# Fitting a minibinder to the loops of a MaoC-like protein

Loops pose a mixed chemical problem for a binder. Their greasy side chains need covering, while their exposed backbone needs hydrogen-bond partners, often just next door. The site here, on a bacterial MaoC-like domain-containing protein, is mostly loop, with aromatic rings, prolines and charged residues to accommodate.

Target sequence: MVTELSRTNYLEWVGRPLGTGKPRRIEQSDVDQFARLSGDEQWIHVDPARAQASPFGATLVHGLFVLSLVPSWISDVARVVDAESILAVGYDDVRFLSPVCVPSTLQARVSLTRAQDGGQRLRTWWGVEVSDEHDDLVATATAIAQW

Starting binder, a helical protein of 83 residues: SALEALEDPNPDLEEAIEAAEEFFANLELASEEEREEVTRAFLKFLRRFWDKMTPEQRRRSSKINWVILQNGISLEEFMRLYQ

Co-folded model of the target and the binder:
Amino acid sequence: MVTELSRTNYLEWVGRPLGTGKPRRIEQSDVDQFARLSGDEQWIHVDPARAQASPFGATLVHGLFVLSLVPSWISDVARVVDAESILAVGYDDVRFLSPVCVPSTLQARVSLTRAQDGGQRLRTWWGVEVSDEHDDLVATATAIAQW
Amino acid sequence: SALEALEDPNPDLEEAIEAAEEFFANLELASEEEREEVTRAFLKFLRRFWDKMTPEQRRRSSKINWVILQNGISLEEFMRLYQ
């Protein structure tokens, strides 16, 4: 279920968890594409044979790839009614807490931690906790969006 | 001691991993010399026993490796110590 936020109701949701976004499966081909797009083609991400010989035993997903999925997880649980567009303002307090080995399935718990009505726009802060299929917390962030 | 558990010639793998987990969760309590010494011991331990670990033990060890990399050594030095 998607929580519908409005200028008249958003305060009711501040400080509350809004739900868990949909699972996102990440395969080696996804990581290879992200490596090319981002320019981060370090062997630990894109060389499975070498990574298998490493102390991780597998290639690793880029931390920024994980972060890039956050807007999708937020959209899975919430939308702002009457907003024509969303502007990504930034991120605060991003932490990459555990390695994400390929392949992996990730999902995120999403909460609305703060909101500020500036008259013409609503600024929202989203607490996001990303976990893998083993329930290991792999990343946290605060996403900041304007509506 | 994490060092004693990791350098045991016949370690209990679960006990050694648990000791390493506790050490690396509390790095602020350790001197730089202790951090270097335990890191070196852990990577040698991991090299020796990787094939005998369960998948869960390998995942827990990978989390320790993540802490090691975040606290000052390069991936290249990490691999040199592991090999």
């Amino acid at each position: 279920m998607v929580t519908e936020l409005s200028r008249t109701n958003y305060l009711e949701w501040v400080g509350r968890p809004l739900g868990t976004g949909k699972p996102r499966r990440i395969e080696q081909s996804d990581v290879d594409q992200f490596a090319r797009l981002s320019g981060d083609e370090q062997w630990i991400h894109v060389d499975p044979a070498r990574a298998q010989a490493s102390p991780f035993g597998a290639t690793l997903v880029h931390g920024l790839f994980v972060l890039s999925l956050v807007p999708s997880w937020i959209s899975d649980v919430a939308r702002v009614v009457d907003a024509e567009s969303i502007l990504a303002v930034g991120y605060d307090d991003v932490r990459f807490l555990s390695p994400v080995c390929v392949p992996s399935t990730l999902q995120a718990r999403v909460s609305l931690t703060r909101a500020q009505d500036g008259g013409q726009r609503l600024r929202t802060w989203w607490g996001v906790e990303v976990s893998d299929e083993h329930d290991d917390l792999v990343a946290t962030a605060t996403a900041i969006a304007q509506w | 001691s994490a060092l004693e558990a990791l350098e045991d010639p016949n370690p209990d793998l679960e006990e050694a991993i648990e000791a390493a987990e506790e050490f690396f969760a509390n790095l602020e309590l350790a001197s730089e010399e202790e951090r270097e010494e335990v890191t070196r011991a852990f990577l040698k331990f991991l090299r020796r026993f990787w094939d005998k670990m369960t998948p869960e033990q390998r995942r827990r060890s990978s989390k320790i490796n993540w802490v090691i990399l975040q606290n000052g050594i390069s991936l290249e030095e990490f691999m040199r110590l592991y090999q």

Every structure and every effect on binding here comes from a prediction model, and none is measured. Each round makes replacements in the best binder so far and is compared with it.

## Helix 4 and the loops it spans

Round 1 tries R59→N, replacing a binder arginine that rests against target H134. The design ranks lower, and R59 stays. Asparagine makes a hydrogen bond to target D136 but loses the histidine, which suggests that reaching the ring matters more than this bond.

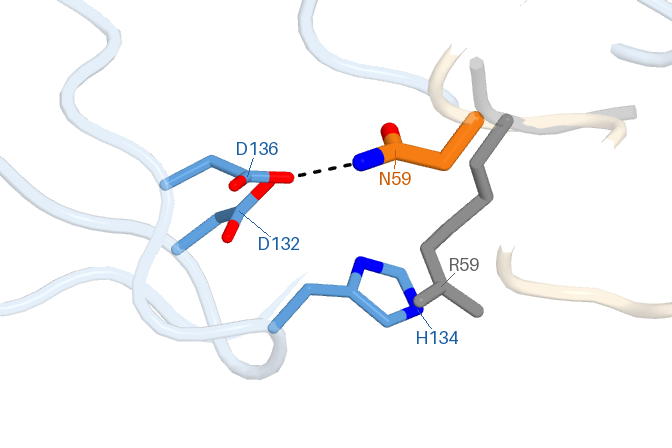
R59→N near target D132, H134 and D136, with the old side chain in gray, the new one in orange and target residues in blue. The close-ups each come from a single predicted structure, whose polar contacts are dashed; the text counts only contacts that most of the models share.

Round 2 tests N65→T + W66→V. The asparagine touches target F56 and hydrogen-bonds to the backbone of P55, while the tryptophan lies against target F96, S98 and P99 and bonds to the F96 backbone. Predicted affinity falls sharply, and the pair is dropped. The model cannot place this binder reliably. Losing the broad indole ring is a plausible cause, but the two effects cannot be separated.

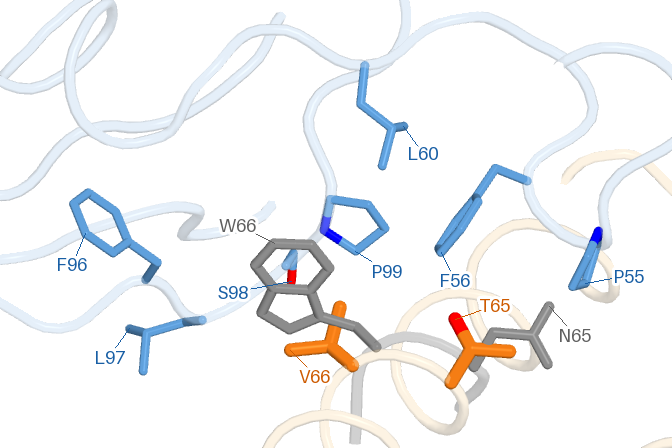
N65→T + W66→V with target P55, F56, L60 and F96 through P99.

Round 3 brings S62→A, at a serine touching target F56. The modelled interaction gets stronger, making this the best design so far. Alanine keeps that contact, although binder K63 loses its salt bridge to target D136. A methyl group probably suits the aromatic neighbour better than a hydroxyl that prefers water.

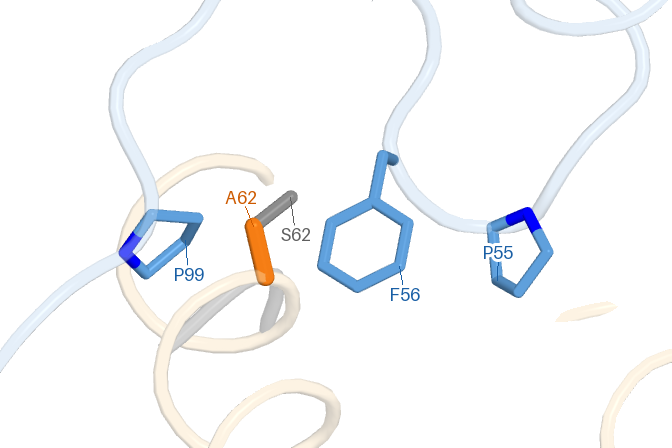
S62→A with target P55, F56 and P99.

## The helices flanking target P55

In round 4, Y82→F alters a tyrosine on helix 5 that leans on target S54 and P55. It is predicted to impair binding, so tyrosine remains. Phenylalanine touches the same residues, and the contacts offer no explanation. This spot may prefer a side chain with a polar tip.

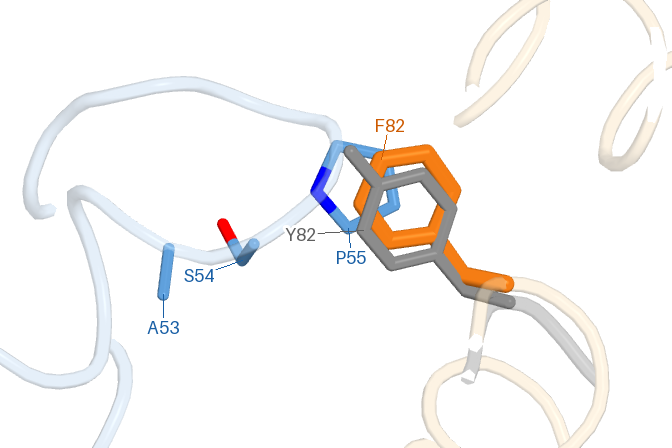
Y82→F beside target A53, S54 and P55.

Round 5 makes R47→H on helix 3, where the arginine has no lasting contact with the target. The ranking is essentially unchanged, and the replacement is not kept. Histidine also stays clear of the target, and the small contact shifts elsewhere seem to matter little.

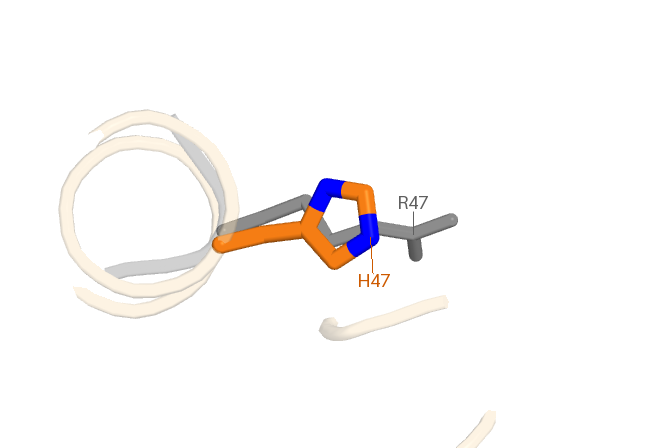
R47→H, with no target residue close enough to draw.

Round 6 combines L46→N + N65→A. The leucine only grazes target P55, while N65 touches P55 and F56 and bonds to the proline's backbone. Predicted affinity rises, and both replacements carry forward. A65 retains the F56 contact, binder N46 and L43 now meet P55, and binder W50 and M79 leave it. The helices may settle better around the loop, though neither replacement can take the credit alone.

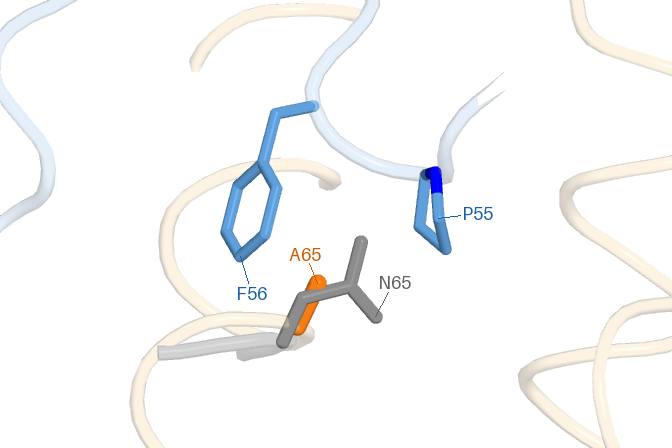
N65→A beside target P55 and F56.

For round 7, L43→F + R59→L changes the binder's contacts with target P55 and H134, respectively. The design ranks far lower and is discarded. Each new side chain only brushes its partner. Added hydrophobicity apparently cannot make up for a looser fit, but either replacement could be responsible.

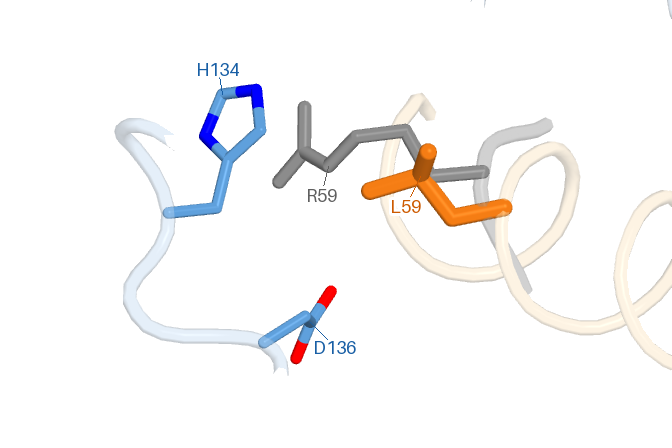
R59→L near target H134 and D136.

Round 8 tries A65→F, at the alanine against target F56. It is predicted to destabilize the complex severely, so A65 stays. The new ring reaches both P55 and F56, but binder L43 and N46 lose P55, and W50 loses F56. Its bulk likely wedges helix 3 away from the loop.

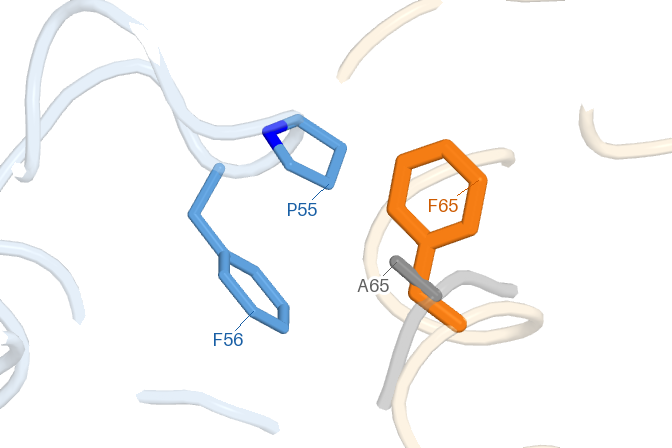
A65→F with target P55 and F56.

Round 9 pairs L29→Q + F78→M. The leucine, on helix 2, makes no regular target contact, whereas the phenylalanine lies against target P55 and F56. The modelled interaction gets much stronger, and this becomes the best design so far. M78 keeps both contacts, Q29 stays off the target, and binder N46 slips from P55. Flexible methionine may mould to the loop better than a rigid ring, although an indirect effect of Q29 cannot be excluded.

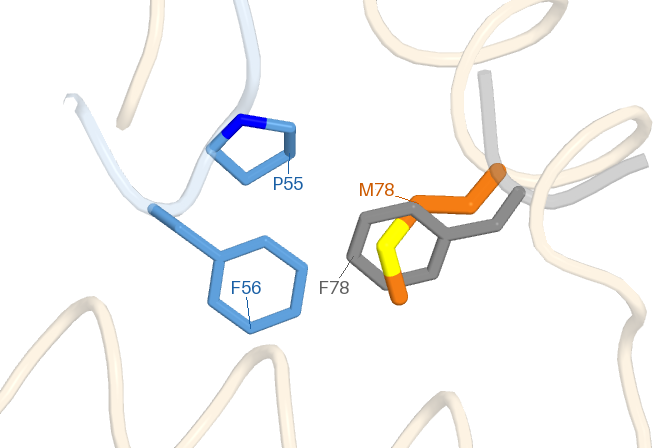
F78→M against target P55 and F56.

## The margins of the interface

Round 10 tests R59→Q, again at the arginine beside target H134. Predicted affinity falls, and arginine is retained. Glutamine keeps the histidine contact and adds a hydrogen bond to target D136, so reaching H134 is not the whole story. Arginine's flat, positively charged tip may suit a ring with acidic neighbours particularly well.

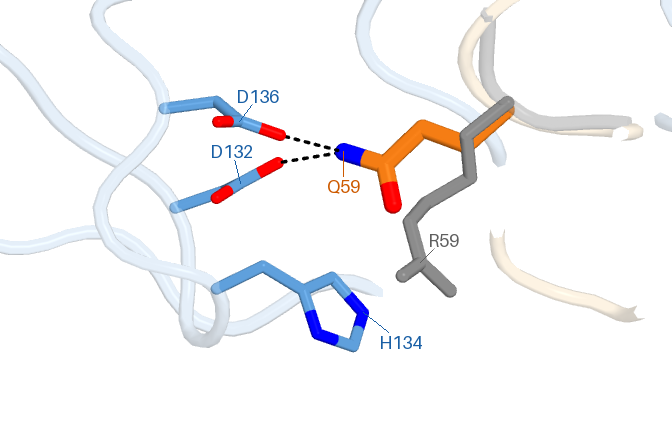
R59→Q near target D132, H134 and D136.

In round 11, A5→L changes a helix 1 residue that does not engage the target. Predicted binding holds about level, and A5 stays. Leucine finds no partner on the target either, which likely explains the indifference.

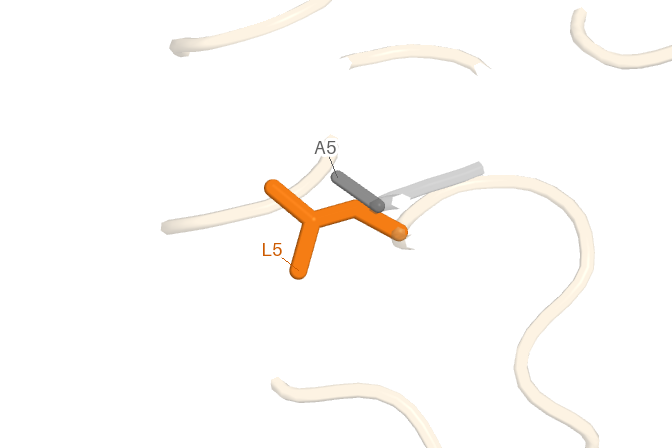
A5→L, with no target residue within drawing range.

Round 12 joins K63→L + Y82→R. The lysine now touches target S98, and the tyrosine still meets target S54 and P55. The design ranks about the same and is set aside. Those contacts all survive, R82 adds a hydrogen bond to the backbone of target A53, and binder N46, A65 and M79 gain contacts on that loop. Why this brings no net benefit is unclear, though the replacements might offset each other.

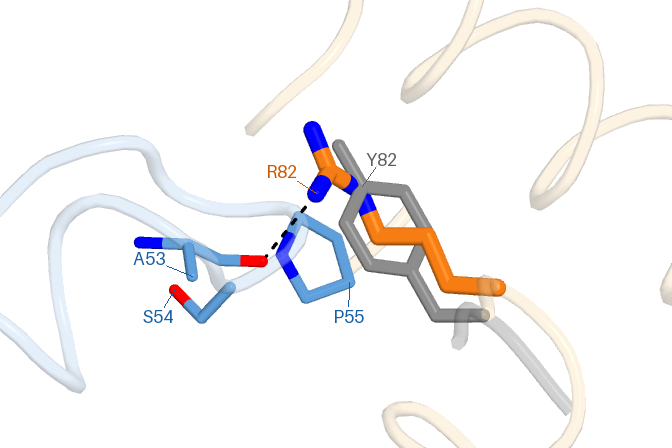
Y82→R beside target A53, S54 and P55.

Round 13 makes Y82→Q at the same tyrosine over target S54 and P55. This is predicted to improve binding and is adopted. Glutamine trades those contacts for a hydrogen bond to the target A53 backbone. Binder M79 also reaches A53, A65 meets P55, and E76 bonds to target W43, while W66 loses target L60. A slim, neutral amide may satisfy the backbone and let helix 5 sit more snugly.

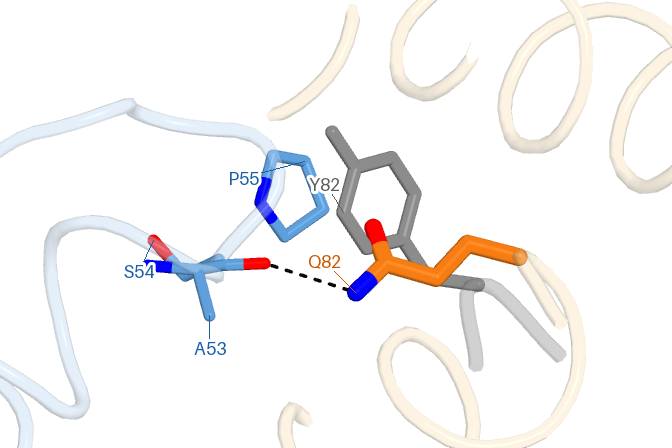
Y82→Q with target A53, S54 and P55.

## Around target F56 and H134

Round 14 tries L69→M, where the leucine makes only glancing contact with target F56. Predicted affinity hardly moves, so leucine remains. Methionine meets the ring more fully, but perhaps adds little to a residue that is already well covered.

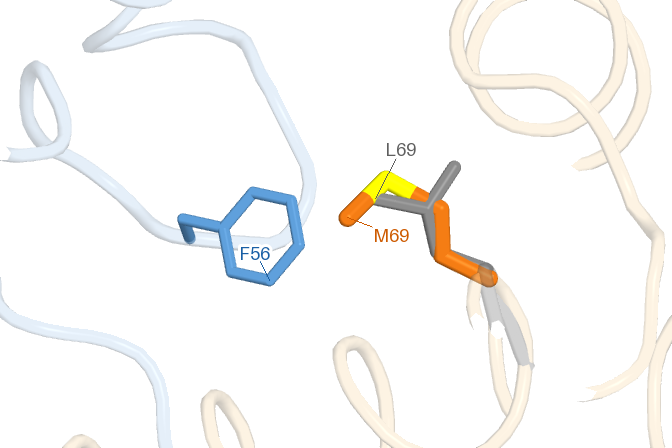
L69→M next to target F56.

In round 15, A65→S replaces the alanine touching target P55 and F56. The modelled interaction is about as strong as before, and A65 is kept. Serine preserves both contacts. Together with the phenylalanine result, this suggests that size matters more here than polarity.

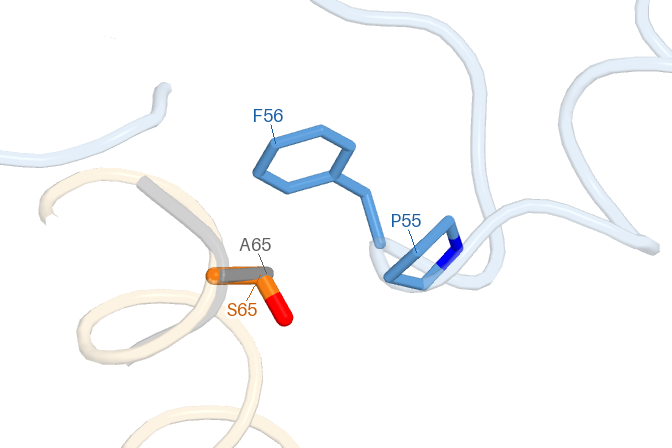
A65→S against target P55 and F56.

Round 16 combines R59→W + E76→R, changing the arginine at target H134 and the glutamate bonded to target W43. The design ranks lower and is not carried forward. W59 touches both H134 and D136, but R76 has no lasting partner. The cost could come from the lost W43 bond, the missing arginine at 59, or both.

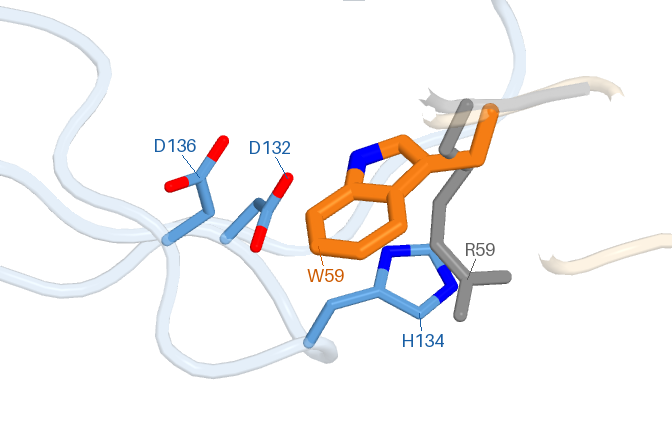
R59→W near target D132, H134 and D136.

Round 17 tests L43→T + R59→K, at the leucine against target P55 and the arginine against target H134. The pair is predicted to destabilize the complex and is dropped. Lysine keeps H134 and forms salt bridges with target D132 and D136, but T43 and binder A65 both lose P55. Uncovering the proline may outweigh the charge pairing, or lysine may itself be a poorer fit.

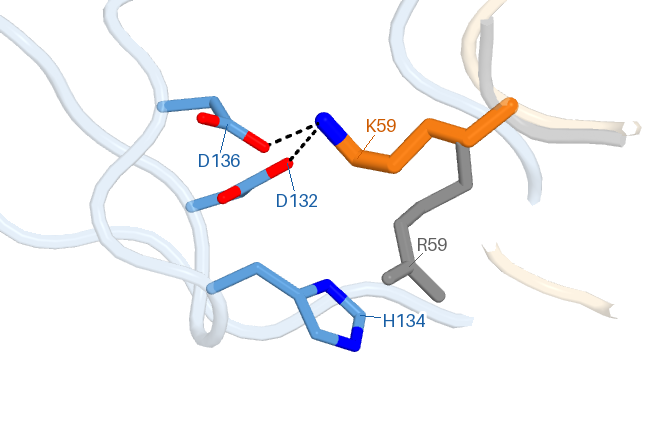
R59→K near target D132, H134 and D136.

## What this target wants

The best design overall comes from round 13 and carries L29→Q + L46→N + S62→A + N65→A + F78→M + Y82→Q. It ranks far higher than the start, and the model is confident in its interface.

Final binder: SALEALEDPNPDLEEAIEAAEEFFANLEQASEEEREEVTRAFLKFNRRFWDKMTPEQRRRSAKIAWVILQNGISLEEMMRLQQ

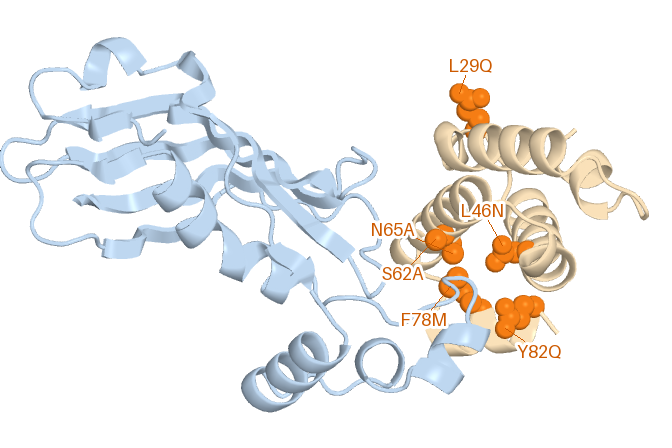
The final complex, with the target in pale blue, the binder in pale orange and side chains that differ from the start as orange spheres.

The predictions favor a close, mostly nonpolar fit around target P55 and F56. On the binder, that means alanine at 62 and alanine or serine at 65, surrounded by L43, W50, L75 and M78, the last supported only in combination with Q29. Binder W66 bridges target F56 and the F96–P99 loop, and M79 covers target W43, A53 and S54.

Around this core, the modelled complex uses neutral amides to bond to loop backbone: binder N46 to target P55, Q70 to F96 and Q82 to A53. Binder E76 bonds to target W43. Beside target H134, arginine is the favored residue at 59, since every design that replaces it ranks lower, including both single replacements.

The predictions argue against a bulky ring at 65, a purely nonpolar ring at 82, and shrinking W66 while putting threonine at 65. They also discourage giving up R59 for bonds to the target's aspartates, because extra contacts do not by themselves raise predicted affinity.